Engineer: The target is a helix-turn-helix type 11 domain-containing protein from Enterobacteriaceae.

Target sequence: MAPSPRSRSAERLVEIIIALHRNGSVNRRDLMQKFGITERTVYRDLQALSPIIEHDGKGRYQLLPTYQPCRCVHCPEANDKSSQG

Starting antibody Fv, numbered sequentially along each chain: VH: EVQLVQSGAEVKKPGASVKVSCKASGYSFYDFEIHWVRQAPGQGLEWIGGINAFNGEAKYRQKFQGRVTMTADTSTSTVYMELSSLRSEDTAVYYCARGFGYDSSGSSDYYSAVWGQGTLVTVSS VL: DVQVTQSPSSLSASVGDRVTITCRSSQSLVDIDGWNLLSWYLHKPGKAPQLLIYEASNRASGVPDRFSGSGSGTDFTLTISSLQPEDFATYYCMQDYNDPWTFGQGTKVEIK

Predicted structure:
Amino acid sequence: MAPSPRSRSAERLVEIIIALHRNGSVNRRDLMQKFGITERTVYRDLQALSPIIEHDGKGRYQLLPTYQPCRCVHCPEANDKSSQG
Amino acid sequence: EVQLVQSGAEVKKPGASVKVSCKASGYSFYDFEIHWVRQAPGQGLEWIGGINAFNGEAKYRQKFQGRVTMTADTSTSTVYMELSSLRSEDTAVYYCARGFGYDSSGSSDYYSAVWGQGTLVTVSS
Amino acid sequence: DVQVTQSPSSLSASVGDRVTITCRSSQSLVDIDGWNLLSWYLHKPGKAPQLLIYEASNRASGVPDRFSGSGSGTDFTLTISSLQPEDFATYYCMQDYNDPWTFGQGTKVEIK
Repeated sequence: MAPSPRSRSAERLVEIIIALHRNGSVNRRDLMQKFGITERTVYRDLQALSPIIEHDGKGRYQLLPTYQPCRCVHCPEANDKSSQG
Repeated sequence: EVQLVQSGAEVKKPGASVKVSCKASGYSFYDFEIHWVRQAPGQGLEWIGGINAFNGEAKYRQKFQGRVTMTADTSTSTVYMELSSLRSEDTAVYYCARGFGYDSSGSSDYYSAVWGQGTLVTVSS
Repeated sequence: DVQVTQSPSSLSASVGDRVTITCRSSQSLVDIDGWNLLSWYLHKPGKAPQLLIYEASNRASGVPDRFSGSGSGTDFTLTISSLQPEDFATYYCMQDYNDPWTFGQGTKVEIK
């Protein structure tokens, strides 16, 4: 059974989130080429992700700082139970 | 408030060029395309082309290819459309419009039709 | 190029009437995600066009709920459920599925 349009869009959004996590940022042209989609579709995808991303003002989109992976030993605000006051 | 403000009316002779400006305000200029549409007297609306504000890439309707150039100046949040080798058939009101984009405000409305006020270009002998 | 054709070219109606305008596309306007890439605009002389409906059925921000869009694939309809004095204008459908973007020839709605 072929996936529905809604299911296909969800799969694409997951791939974009993975790319944001692995690479730090994405741009519209690379997303267009990767998925074989129009720039209109890319804008719609990015709009769906707007609660967790920001535009860097120079053509790239990245996770908001709150949602970026923490790499320091001192990230007590991010689910660190030992730092509860 | 979100606005597109265009330059004033122009009167040109056949063979000349015209350059119409479209200044954007009230939103993130990099996050939206700007498109150009015209209406000649007694005619419907006609798409001319569009420009991606962040990288300056433009696409033009084939009939205008070679006569139209669109550019973006990010320092002033202004798009320009230049149409050369003018003919009497180019007499029209020219509109800029905000196209598809990314609305960082978190709204579910990713497309907001914002149009400039229009610029009358008259080509006469 | 994708062509879109409106019907009728003009109509006369009274305030309070239900008005229906159709738009037919030369090919399907359904994108990879199943969205119909057809928009409706209202245009009055001396004013910029106003977006009413995008993606066939989504009402643009600030547009009264008497305006509705329907249809899919190649056949689309704009409905004004109860015509108001400010609704006398020319209406255009527009496809942005493919470049070049194309407009219908327009439907002029006049007071009877």

Analyst: All structures and outcomes here are computed predictions, not laboratory measurements.

Engineer: What does VH E57D do?

Analyst: It ranks about the same, so the starting design stays. VH E57, in CDR-H2, forms a salt bridge with target R29, while the shorter aspartate makes no lasting contact. That bridge seems to contribute little.

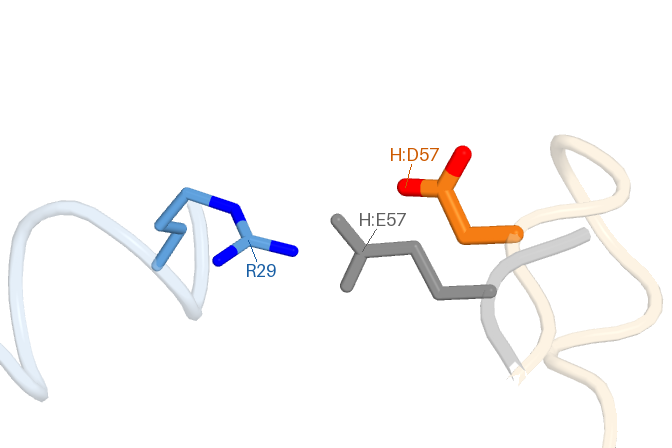
VH E57D near target R29, with the old side chain gray, the new one orange and target residues blue. In every panel, a dashed line is a polar contact in that particular model; the discussion ignores those that don't recur across predictions.

Engineer: What about VH F100P with VH Y102D?

Analyst: Predicted binding is far weaker. In CDR-H3, F100 rests against target R40 and Y43, while Y102 lies among target L46, Q47, S50, I53 and Y61 and hydrogen-bonds to the I53 backbone. The mutant cannot be placed reliably, but losing both rings probably removes much of the packing.

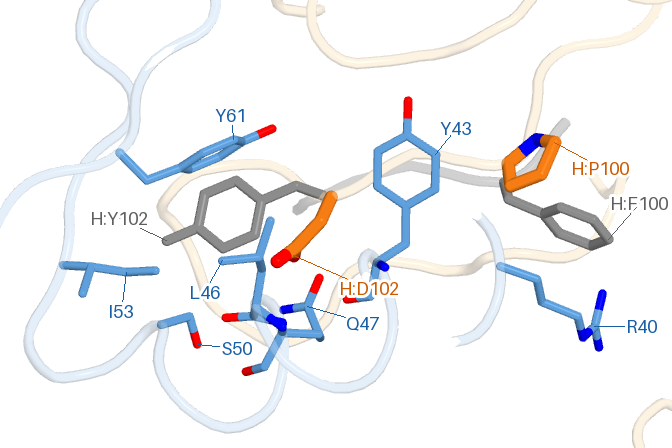
VH F100P and Y102D laid onto the earlier pose, near target R40, Y43, L46 and I53.

Engineer: And VH F54K with VH F100S?

Analyst: This ranks far worse, and its binding position is uncertain. VH F54, in CDR-H2, normally touches target K58 and G59. Lysine there may be repelled by K58, and serine cannot replace the ring of VH F100. Either swap could be responsible.

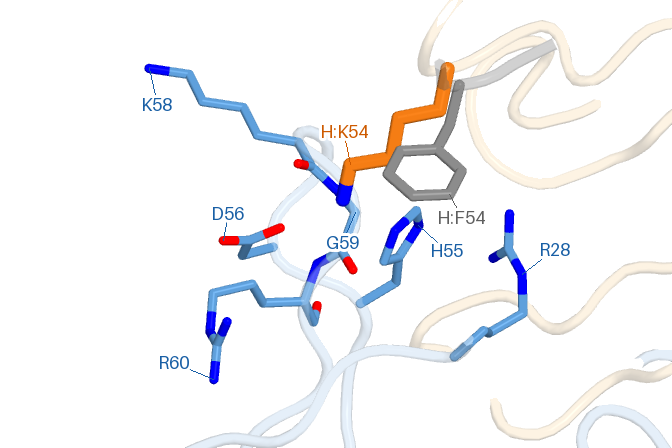
VH F54K laid onto the earlier pose, near target R28, H55, K58 and G59.

Engineer: How does VH D31Y with VL E55Q fare?

Analyst: It ranks worse. VH D31, in CDR-H1, hydrogen-bonds to target H55, and VL E55, in CDR-L2, forms salt bridges with target R40 and R44. Glutamine lacks the charge for those bridges, and tyrosine may fit poorly by H55, though no dependable structure separates the effects.

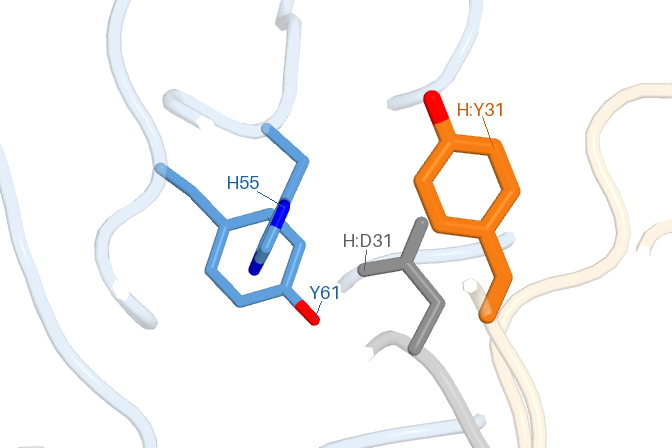
VH D31Y beside target H55 and Y61.

Engineer: What happens with VH Y30T and VH F54E?

Analyst: Predicted binding is far stronger, and this becomes the best design so far. VH T30 touches target G57, as the tyrosine does. VH E54 keeps contact with target K58 and adds a salt bridge to R28, plus hydrogen bonds to H55 and the G59 backbone. An acid seems to suit this basic, polar patch better than a phenyl ring, although the swaps are not tested separately. VH Y110 also gains contacts with target Y43 and R44.

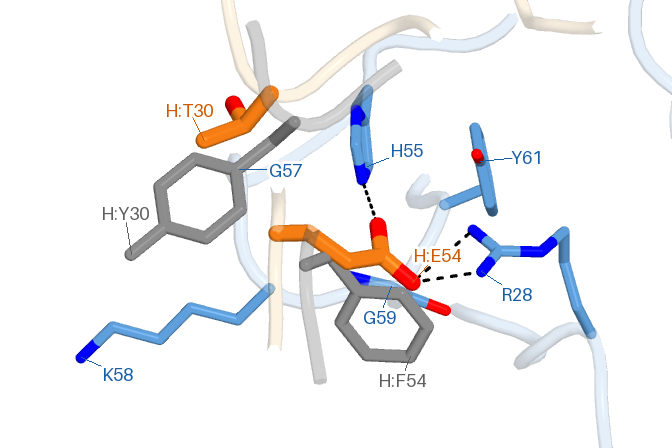
VH Y30T and F54E with target R28, H55, G57, K58 and G59.

Engineer: From there, what about VH D109E with VL I32V?

Analyst: The ranking hardly moves, and neither swap is kept. VH D109 only grazes target Q47, and glutamate finds no stable partner. VL I32, in CDR-L1, touches target I37 and hydrogen-bonds through its backbone to R8. The smaller valine merely brushes the target, apparently at little cost.

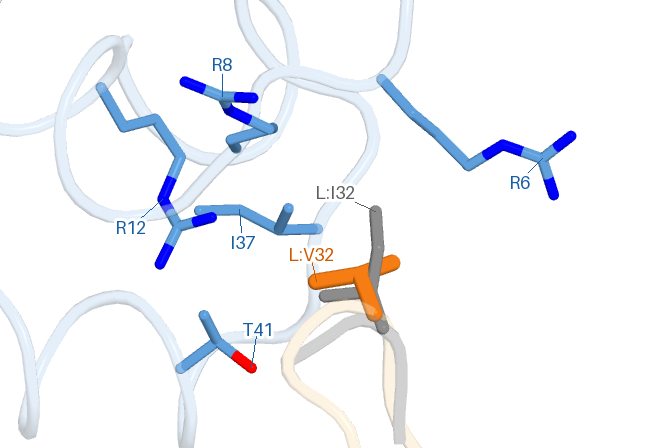
VL I32V near target R8, R12, I37 and T41.

Engineer: And VH E54F with VH F100P?

Analyst: That ranks far worse. The antibody shifts on the target, and VH F54 lies against target H55 and G57 without the R28 salt bridge. VH P100 still touches target Y43 but loses R40. Both losses plausibly matter.

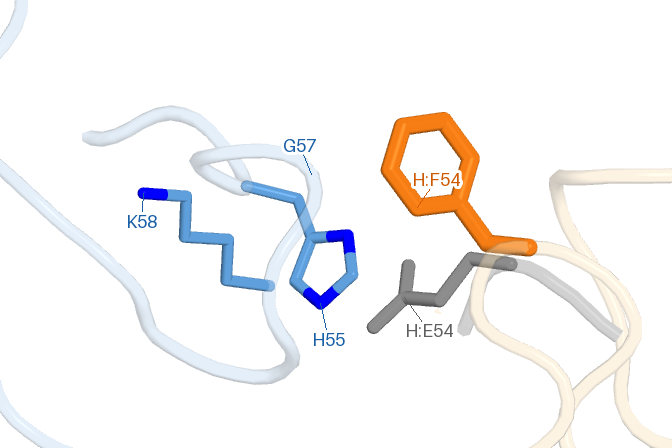
VH E54F, with the old binder laid onto the new pose, near target H55, G57 and K58.

Engineer: What does VH E54T with VH G101Y give?

Analyst: Much weaker predicted binding, with no trustworthy placement. Threonine cannot form the salt bridge to target R28. VH G101 only skims target Y43 and Q47, but a bulky replacement might crowd them or distort CDR-H3.

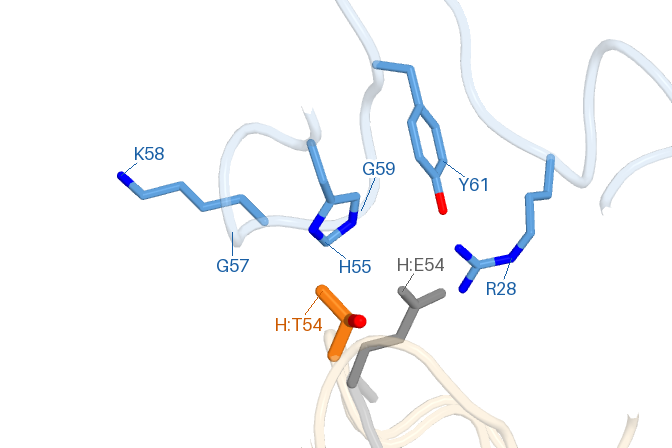
VH E54T with target R28, H55, K58 and G59.

Engineer: How about VH G101L with VH Y102T?

Analyst: This mutant ranks far worse, and its contacts are uncertain. Threonine is probably too small for the space VH Y102 fills among target L46, I53, H55 and Y61, while leucine may restrict a loop that glycine leaves flexible.

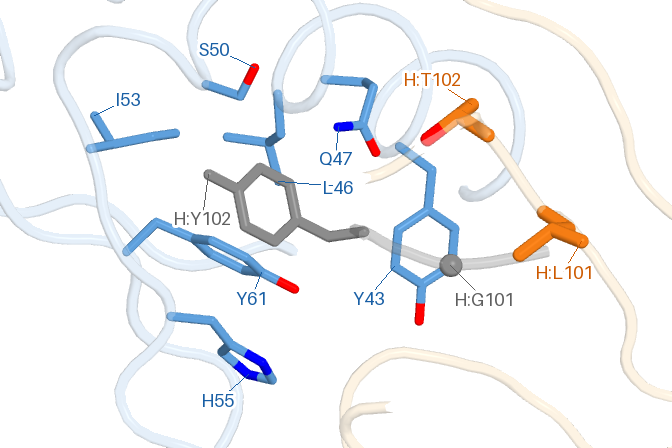
VH G101L and Y102T laid onto the earlier pose, near target Y43, L46, Q47, I53 and Y61.

Engineer: And VH E54Y with VL D33N?

Analyst: Binding is predicted to be far weaker. VH E54 pairs with target R28, and VL D33, in CDR-L1, with target R12 and R44. No reliable complex emerges, but losing both charges likely outweighs any relief from the repulsion between VL D33 and target D45.

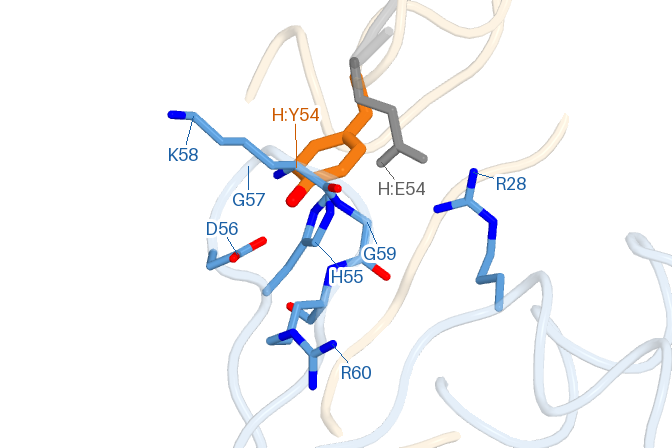
VH E54Y laid onto the earlier pose, near target R28, H55, K58 and G59.

Engineer: What does VH D103L do alone?

Analyst: It ranks worse. The hydrogen bond to target Q47 survives, since it uses the binder's backbone. Elsewhere in CDR-H3, Y110 loses its packing against target Y43 and Q47, while Y111 gains contact with target R40. The loop may rearrange, but these contacts do not clearly explain the drop.

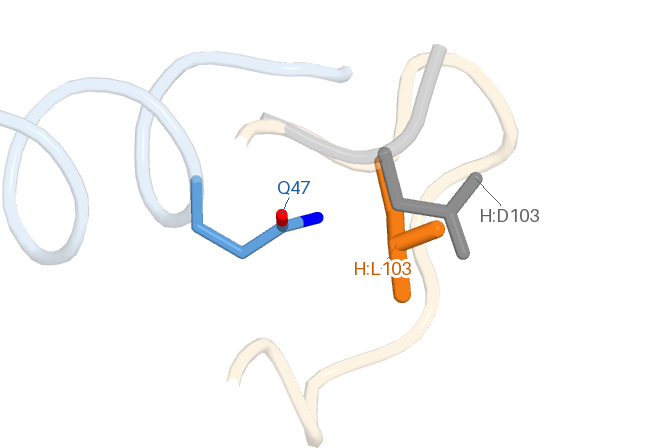
VH D103L beside target Q47.

Engineer: What about VH N55D?

Analyst: Predicted binding is stronger, making this the best design so far. The asparagine in CDR-H2 has no persistent partner, whereas aspartate forms salt bridges with target R28 and R29. The side chains are nearly the same size, so charge is the likely reason. VH K59 also gains a bridge to target E39, while VH Y110 loses some packing.

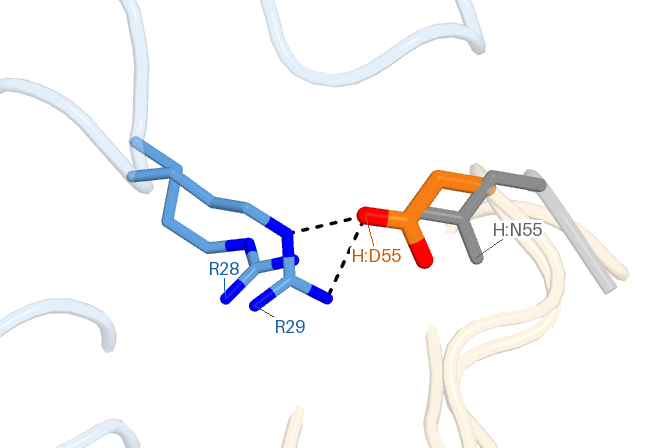
VH N55D with target R28 and R29.

Engineer: On that background, how does VH Y102N with VH G106Y do?

Analyst: It ranks far worse and has no dependable pose. Asparagine probably cannot cover the surface VH Y102 spans, including target Y43, L46, I53 and Y61. VH G106 only brushes target Q47, and a ring there evidently fails to compensate and may add crowding.

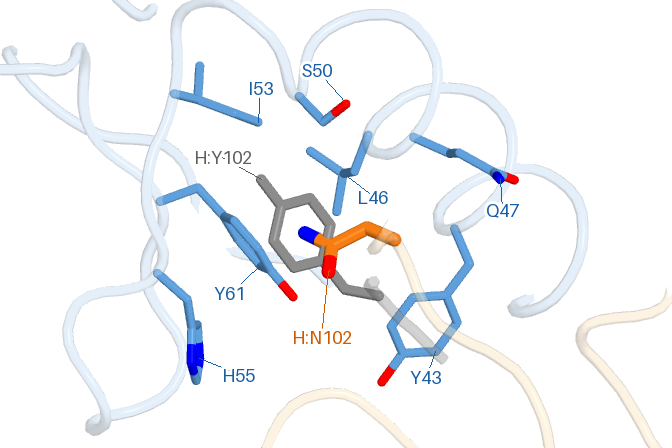
VH Y102N among target Y43, L46, I53, H55 and Y61.

Engineer: And VH N52P with VH Y110D?

Analyst: The pair ranks better, and both swaps join the best design so far. VH N52 hydrogen-bonds to target Y43, while proline just grazes target R28 and R29. VH Y110 has slight contact with target R40, and aspartate has no steady partner. VL D96 also loses its bridge to R40. The contacts do not explain the gain. Proline might stiffen CDR-H2, or the extra acid might suit this arginine-rich face.

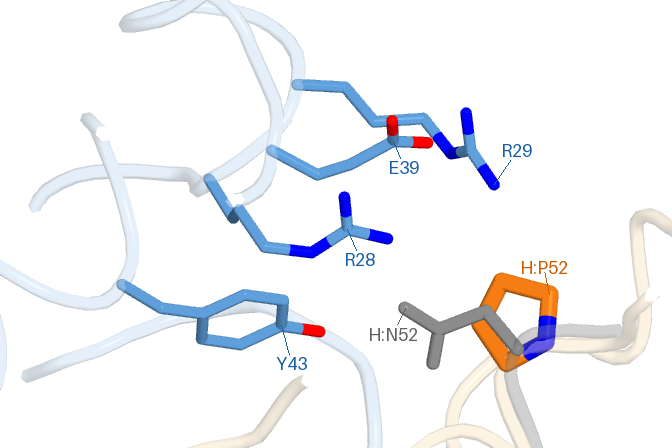
VH N52P near target R28, R29, E39 and Y43.

Engineer: What happens with VH E33D and VH Y111R?

Analyst: Predicted binding is weaker. VH D33, in CDR-H1, gains a hydrogen bond to target Y43 but, like the glutamate, sits near the negative target E39. VH R111 loses the tyrosine's packing against target R40, possibly through charge repulsion. The contacts do not settle which swap costs more.

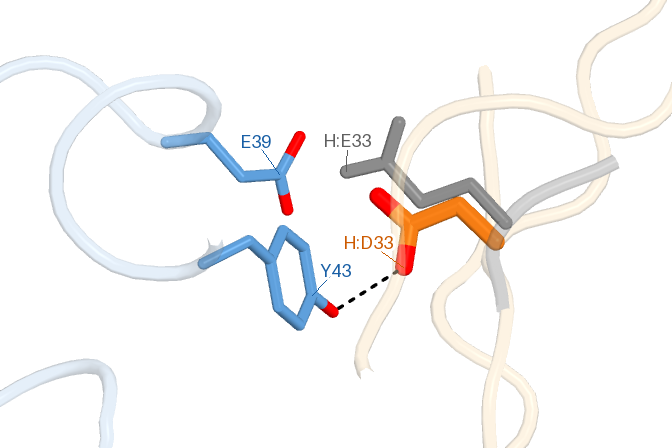
VH E33D beside target E39 and Y43.

Engineer: And VH D103S with VH Y111R?

Analyst: It ranks about level, so neither is kept. VH S103 retains the backbone hydrogen bond to target Q47, and VH G106 adds another. VH R111 again loses contact with target R40, so that loss seems tolerable or is offset here, and may not explain the previous mutant alone.

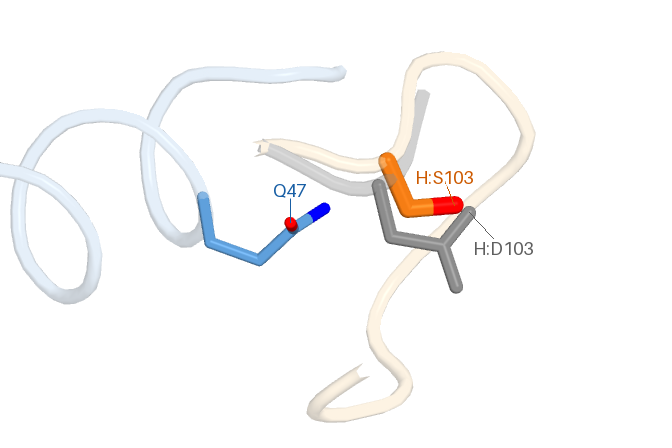
VH D103S beside target Q47.

Engineer: Which design is best overall?

Analyst: The one carrying VH Y30T, N52P, F54E, N55D and Y110D, with VL unchanged. It ranks far better than the start, and its interface is predicted with confidence.

Final sequence: VH: EVQLVQSGAEVKKPGASVKVSCKASGYSFTDFEIHWVRQAPGQGLEWIGGIPAEDGEAKYRQKFQGRVTMTADTSTSTVYMELSSLRSEDTAVYYCARGFGYDSSGSSDDYSAVWGQGTLVTVSS VL: DVQVTQSPSSLSASVGDRVTITCRSSQSLVDIDGWNLLSWYLHKPGKAPQLLIYEASNRASGVPDRFSGSGSGTDFTLTISSLQPEDFATYYCMQDYNDPWTFGQGTKVEIK

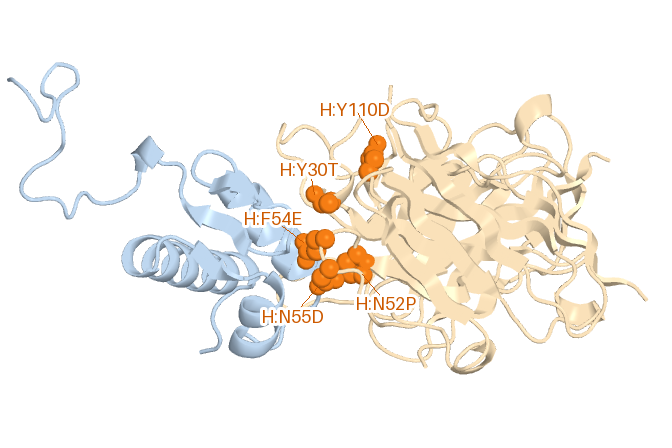
The whole final complex, with the target pale blue, the binder pale orange and side chains that differ from the start as orange spheres.

Engineer: What does this target want from a binder?

Analyst: The predictions favor aromatic packing flanked by acids. VH F100 covers target R40 and Y43, and VH Y102 covers the patch around target L46, I53 and Y61. VH E54 and D55 meet target R28, with D55 also reaching R29, and VH D31 hydrogen-bonds to target H55. VL D31, D33 and E55 together engage target R12, R40 and R44, while VL W35 and L37 lie against R44 and R40.

They disfavor removing the rings at VH 100 and 102, enlarging VH G101, placing leucine at VH 103, or giving up the acids at VH 54, VL 33 and VL 55. Most of that evidence comes from paired swaps, and the clearest single gain is the negative charge at VH 55.